# Fitting a helical minibinder to a ribonuclease P protein

A histidine, set on a helix lined with arginines, was the most distinctive residue of this site on the ribonuclease P protein component from Brachybacterium. Several side chains of a 68-residue minibinder gathered around it. All structures and binding effects described here were computed, and none was measured.

Target sequence: MNWSRHRLHTAQQFRTASRRGVRAARSHVVAHLVLRTEGPQEARVGFVVSTKVGNSVIRHRVTRRLREITRAHLAEIPESSDLVLRTLPGIQDVPFAELEEQVVGALSSARRKLERRGARSSSEGSSAAASAPAPGPRA

Starting binder: NKELEEAKEDLDDYYQMYLSIQFQFEEQLEAIPGGDEEAIAKAIAWFEKNLKELLENAKKFLKELAAQ

This is the structural model for those sequences.
């Protein structure tokens, strides 16, 4: 698998996901997830590792662990989406299996929020177009 | 060459770490009120320090690889 196709490549991509994406958190990680309207269909992933986590050796170890987890669960990341994982304090001391559970859980929650955002937006837009004269309620 | 491919992945990690530092630097700058020169100087020093550390670790990695 060519992992380079699944990485964020610019700070702008991090910013877009963080500002426009849905957010879901666990004890040591926050997931931001946003759908792209243009660009490749491959999911892309980036990591924001706080310098308070440790020196650059420690931060590289955290980065590698997050890469390993997201690579193993790539099929769970929606196509045409950008995922940013941000560290929370203490992540450097979390056992790998627990970190994996937190990342998968945060991703699952973010996916649900993203699907609800899309379903509500589509439903409201479709309702408005189809029932222009009726002031129906929306969910 | 398997060893070379693994080294490329680690070097790519350093690139991702650079992007992380750049993004965090931009966040720091955006949070600073206009005219707060001391806060800006601290953010720049933070940025320079973390880039130096990252570069030194990448160099160390390359030296170890070349010694094998």
């Amino acid at each position: 698998m060519n992992w380079s196709r699944h990485r964020l490549h610019t700070a702008q991509q991090f910013r877009t996901a963080s500002r426009r994406g849905v957010r879901a958190a666990r004890s040591h990680v926050v997931a931001h997830l946003v759908l792209r309207t243009e660009g490749p269909q491959e999911a892309r992933v980036g990591f924001v590792v706080s310098t308070k986590v440790g020196n650059s050796v420690i931060r590289h170890r955290v980065t590698r662990r997050l890469r390993e987890i997201t690579r193993a669960h790539l099929a769970e990341i929606p196509e045409s989406s950008d995922l940013v994982l941000r560290t929370l304090p203490g992540i450097q001391d979390v056992p790998f299996a627990e970190l994996e559970e937190q990342v998968v859980g945060a991703l699952s929650s973010a996916r649900r929020k993203l699907e609800r955002r899309g379903a509500r937006s589509s439903s409201e837009g479709s309702s408005a177009a189809a029932s222009a004269p009726a002031p129906g309620p929306r969910a | 060459n398997k060893e070379l491919e693994e080294a490329k992945e680690d070097l790519d990690d350093y690139y991702q770490m650079y992007l992380s530092i750049q993004f965090q630097f931009e966040e720091q700058l955006e949070a600073i009120p206009g005219g707060d020169e001391e806060a800006i100087a601290k953010a720049i020093a933070w940025f320079e320090k973390n880039l130096k550390e990252l570069l030194e670790n990448a160099k160390k990695f390359l030296k170890e690889l070349a010694a094998q």

That histidine was the target's H60. The binder's first helix ran past it toward a hydrophobic patch at target F14 and V48, while its second helix met target T51 and S56. Each trial made one mutation in the baseline, the best design up to that point.

## Around the target's H60 helix

In the first trial, E9W probably left the modelled binder holding the target just as tightly. The glutamate had formed a salt bridge with target R71, whereas tryptophan lay against target W3, R67 and R71. Its broad ring may have made up for the lost charge pair. The starting design remained the baseline.

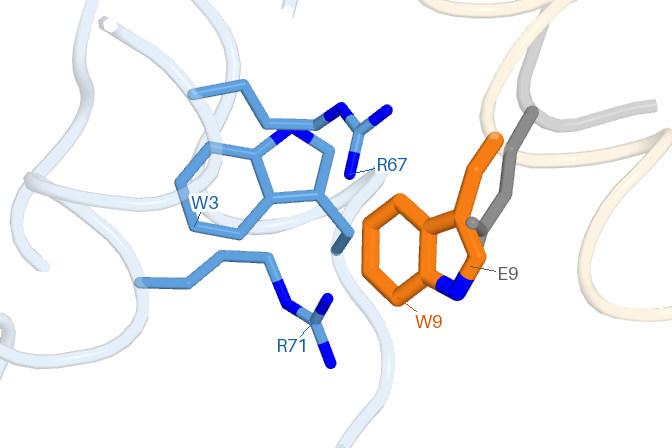
E9W, with the old side chain in gray, the new one in orange, and target W3, R67 and R71 in blue. Only one of the repeated predictions is pictured each time, with dashes for its possible hydrogen bonds; the text counts only contacts that most of the models share.

Predicted binding by the D13H variant trailed far behind that of the baseline. The aspartate had hydrogen-bonded to target H60 and formed a salt bridge with target R67. Histidine still bonded to H60 but lost R67, and some other binder contacts with this helix disappeared. A small, negative side chain apparently suited this spot much better than a bulky, largely neutral ring, and D13 stayed.

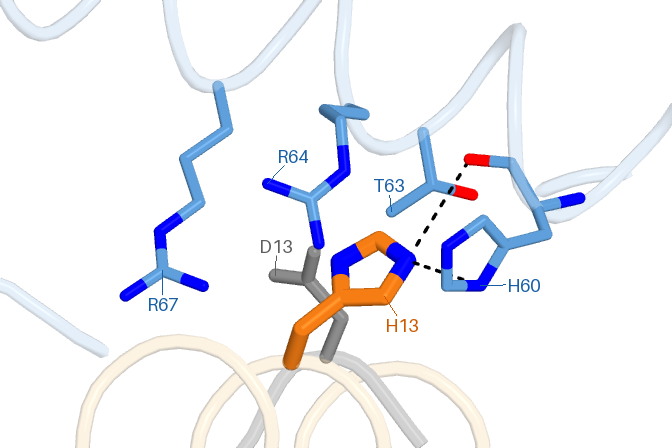
D13H beside target H60, T63, R64 and R67.

Computed binding with M17D held. Methionine had rested on target S56, R59 and H60, while aspartate hydrogen-bonded to target H60 and T63. Binder D13 lost its own bond to H60, so gains and losses may have cancelled. The mutation was not kept.

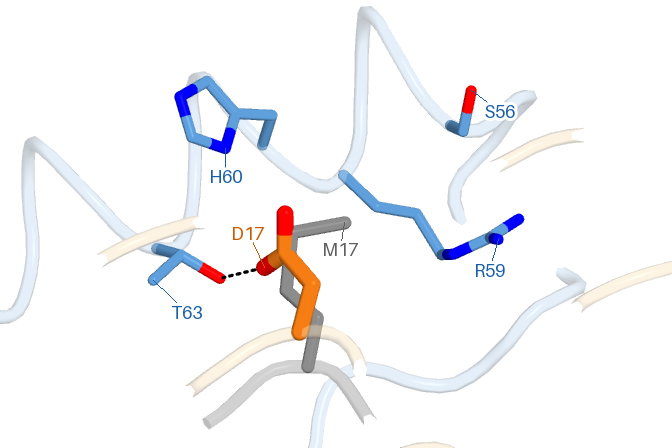
M17D among target S56, R59, H60 and T63.

N50W was predicted to leave the binder's grip about the same. On the second helix, tryptophan preserved the asparagine's contact with target T51 and also reached target R59. The extra contact brought no evident benefit, and the baseline stood.

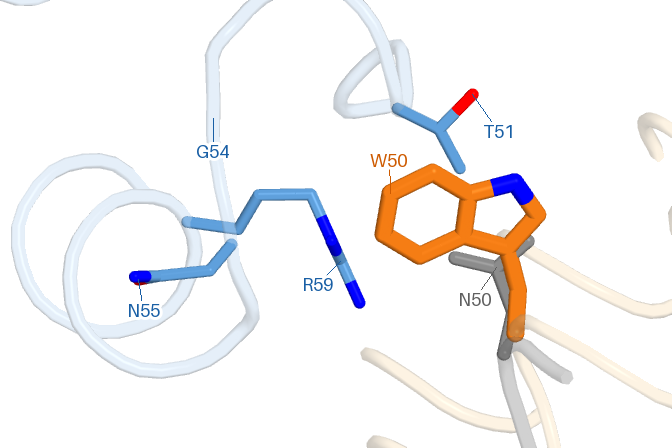
N50W near target T51, G54, N55 and R59.

## The F14 patch and the flanks of H60

Modelled binding by the F23L variant resembled that of the baseline. Phenylalanine had nestled against target F14, R15 and V48. Leucine no longer reached V48 but still covered F14 and R15, suggesting that a smaller hydrophobic group was enough. F23 was retained.

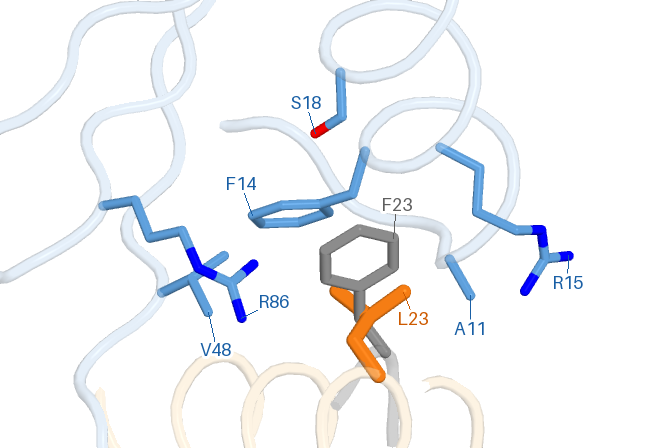
F23L with target F14, R15 and V48.

Predicted binding with E30W held steady. Farther along the first helix, a salt bridge to target R19 gave way to packing against target R15, possibly an even exchange. The tryptophan was not carried forward.

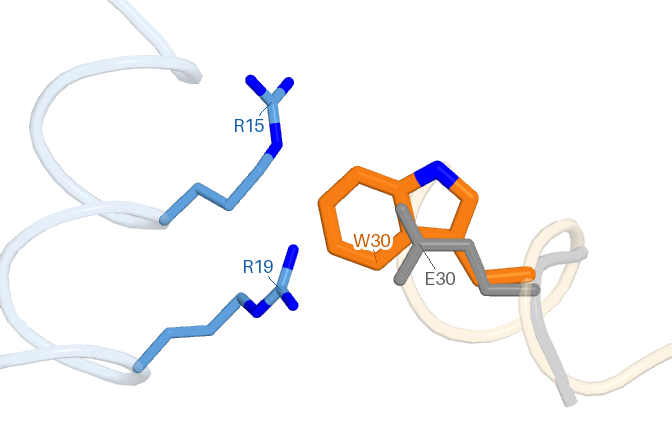
E30W beside target R15 and R19.

D10S probably left the modelled binder attached just as firmly. Aspartate had leaned on target H60, which serine only grazed. Unlike binder D13, this acid had made no salt bridge, which may explain why it was dispensable. The baseline was unchanged.

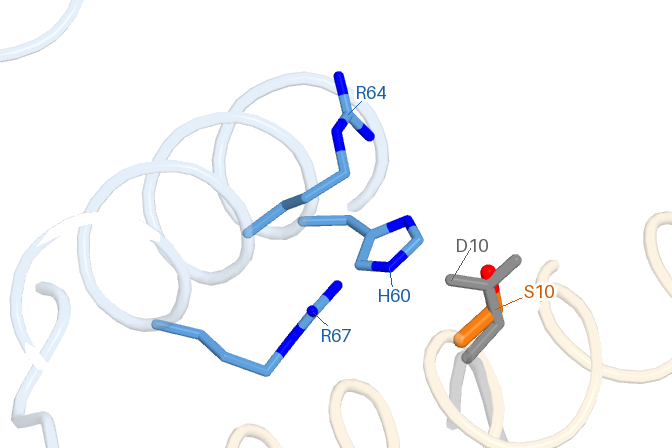
D10S near target H60, R64 and R67.

Computed binding by the E26A variant was close to that of the baseline. Alanine gave up the salt bridge to target R15 and found no lasting contact of its own. Exposed charge pairs often contribute little because water competes for both partners, and that may have applied here. The mutation was set aside.

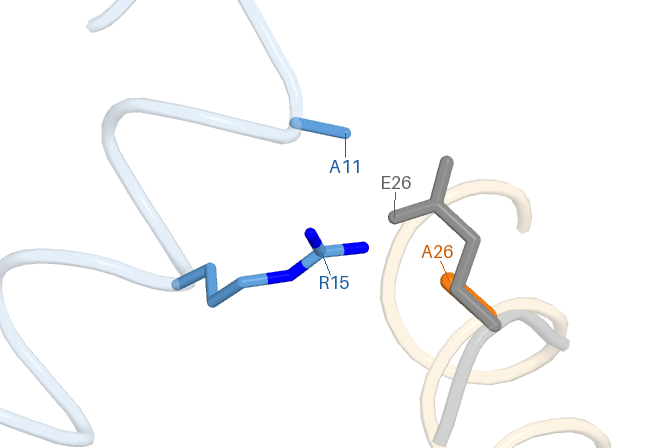
E26A with target A11 and R15.

Binding with Y14F was expected to hold. Both rings rested against target H60, so the tyrosine hydroxyl seemed to add little. The binder kept Y14.

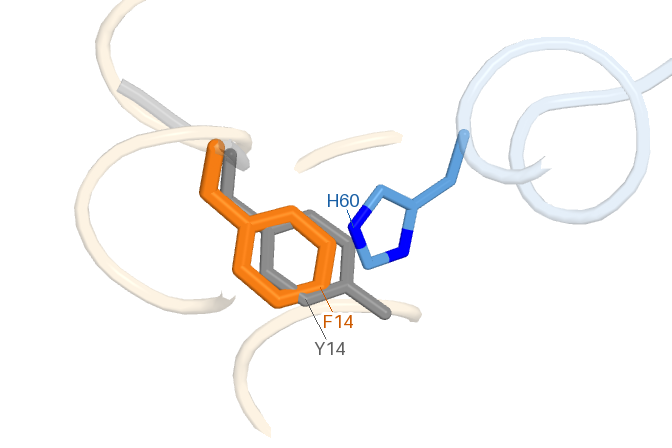
Y14F beside target H60.

F23E was predicted to leave the binder holding the target far less tightly. Glutamate formed a salt bridge with target R86 but abandoned the packing against target F14, R15 and V48. Since leucine had been tolerated, the likely cause was the loss of hydrophobic cover, which a new charge pair could not repay even on this arginine-rich protein. The mutation was discarded.

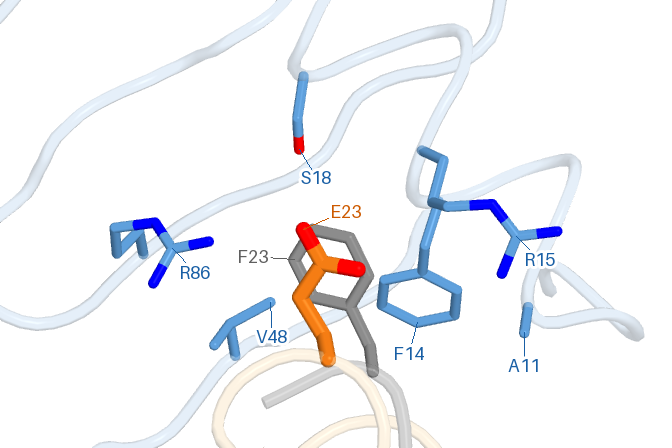
F23E with target F14, R15, V48 and R86.

Modelled binding by the F23Y variant roughly matched that of the baseline. Tyrosine preserved the ring's contacts and added a hydrogen bond to target S18. This too suggested that nonpolar packing was what mattered at binder position 23. The starting design was still the baseline.

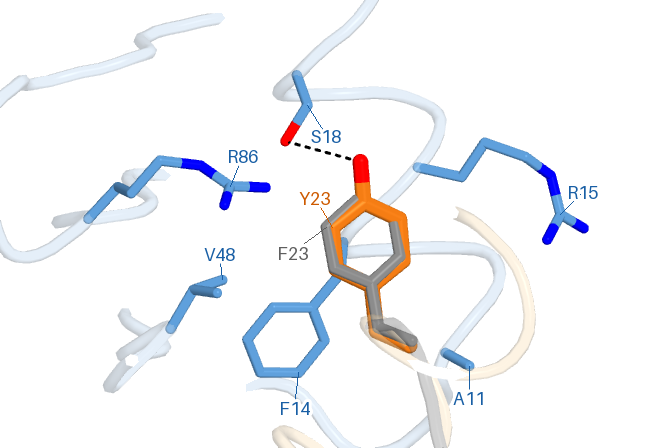
F23Y among target F14, R15, S18 and V48.

## Opposite target S56 and R19

Predicted binding with N57H improved. From the second helix, asparagine had hydrogen-bonded to target S56. Histidine maintained that bond and also settled against target S56, V57 and H60, while binder E9 gained packing against target R67. The ring plausibly helped by filling space without sacrificing the polar contact. N57H became part of the baseline.

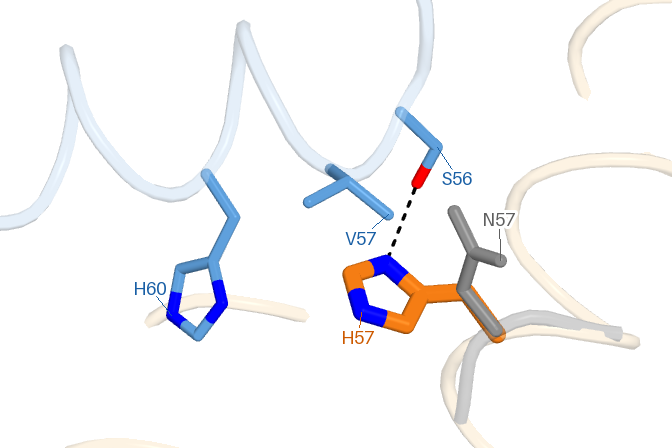
N57H beside target S56, V57 and H60.

E30L probably left the modelled binder gripping as tightly as this new baseline. Leucine lost the salt bridge to target R19 and made no persistent contact in its place. Together with E30W, this suggested that the bridge had contributed little. E30 stayed.

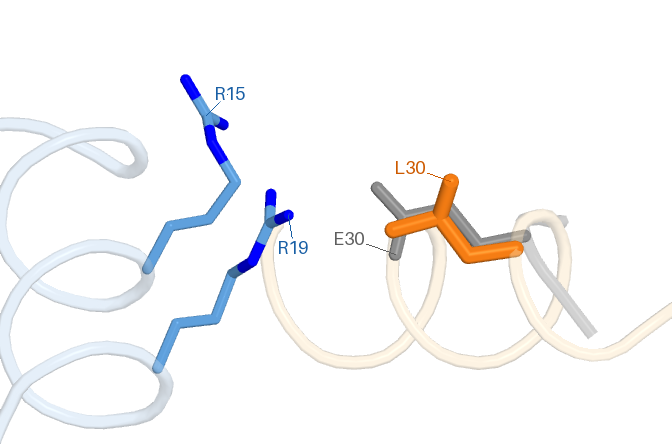
E30L near target R15 and R19.

## The strand at target F47

Computed binding by the Q16N variant surpassed that of the baseline. On the first helix, glutamine had touched target G46 and F47 and hydrogen-bonded to the F47 backbone. Asparagine, shorter by a methylene group, kept that bond and lay against target F47 and T63. Nearby, binder D12 and Y15 gained contact with target W3 and R7 respectively, although binder D13 lost a salt bridge to R7. The shorter amide may have fitted more snugly or given up less flexibility on binding. Q16N joined N57H in the baseline.

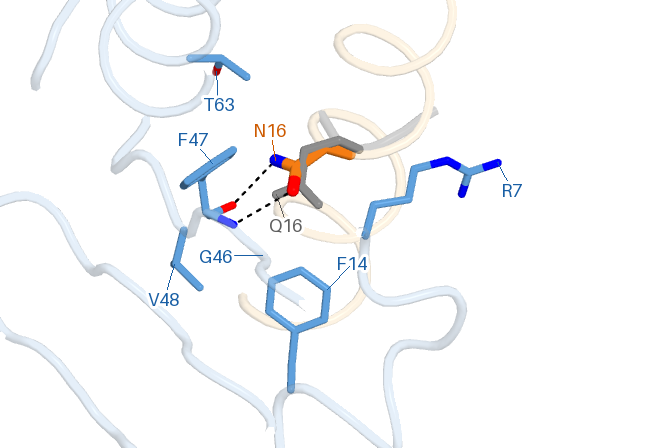
Q16N with target R7, G46, F47 and T63.

## The target's amino terminus and R71

Predicted binding with D12G held. Aspartate had touched target W3, S4 and R7 and formed a salt bridge with R7, whereas glycine offered only a backbone hydrogen bond to that arginine. Binder D13 regained its bridge to R7 and the backbone of binder E9 also bonded to it, so neighbors may have compensated. The glycine was not adopted.

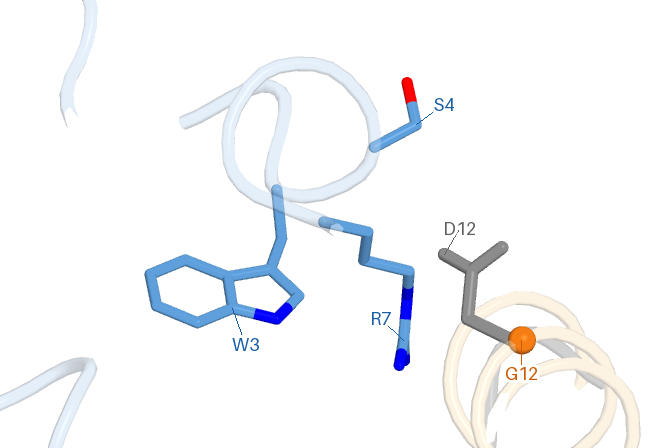
D12G beside target W3, S4 and R7.

D12E was expected to leave the binder just as tightly attached. The longer acid kept the salt bridge to target R7 and hydrogen-bonded to target S4, but no longer touched target W3. As with glycine, contacts shifted to little apparent effect, and D12 remained.

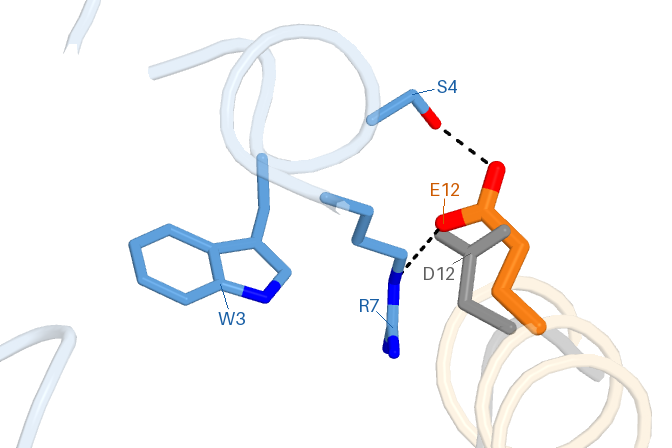
D12E with target W3, S4 and R7.

Modelled binding by the E9H variant resembled that of the baseline. Glutamate had by now formed salt bridges with target R67 and R71. Histidine lay against both and hydrogen-bonded to R71, so, as with E9W, a ring seemed able to stand in for the charge. The mutation was not kept.

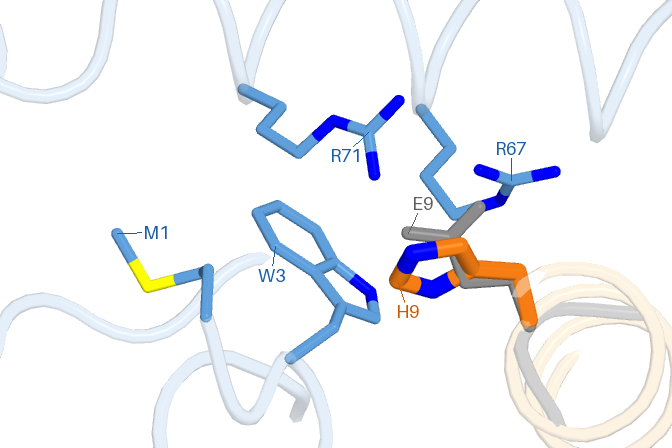
E9H near target M1, W3, R67 and R71.

## The whole interface

The best design was Q16N/N57H. It was predicted to bind better than the starting design, and its interface was modelled with confidence.

Final binder: NKELEEAKEDLDDYYNMYLSIQFQFEEQLEAIPGGDEEAIAKAIAWFEKNLKELLEHAKKFLKELAAQ

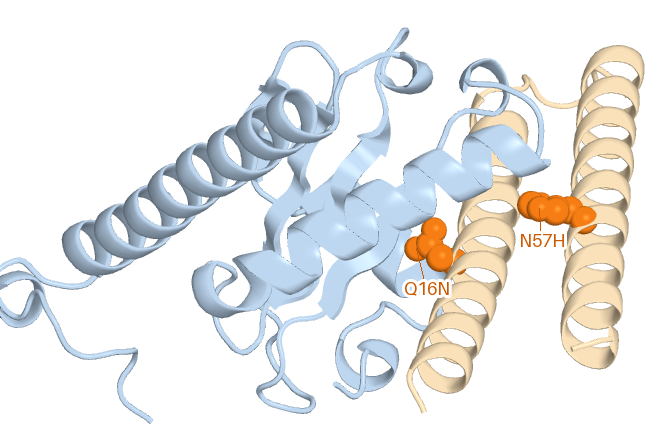
The final complex, with the target in pale blue, the binder in pale orange and the side chains changed by Q16N/N57H as orange spheres.

The predictions favored a binder anchored at positions 13 and 23. Position 13 called for an aspartate able to engage both H60 and R67 of the target. Position 23 called for a hydrophobic side chain against target F14 and R15, with phenylalanine, leucine and tyrosine serving about equally. The computed gains came from keeping a hydrogen bond while adjusting the fit around it: histidine at binder position 57 against target S56, V57 and H60, and asparagine at binder position 16 against the backbone of target F47.

Binder positions 9, 10, 12, 14, 17, 26, 30 and 50 tolerated the substitutions tried, and tryptophan at 9, 30 or 50 brought no predicted advantage. The changes the predictions warned against were replacing the acid at 13 with a ring such as histidine, and trading the hydrophobic packing at 23 for a negative charge, even one that found an arginine partner.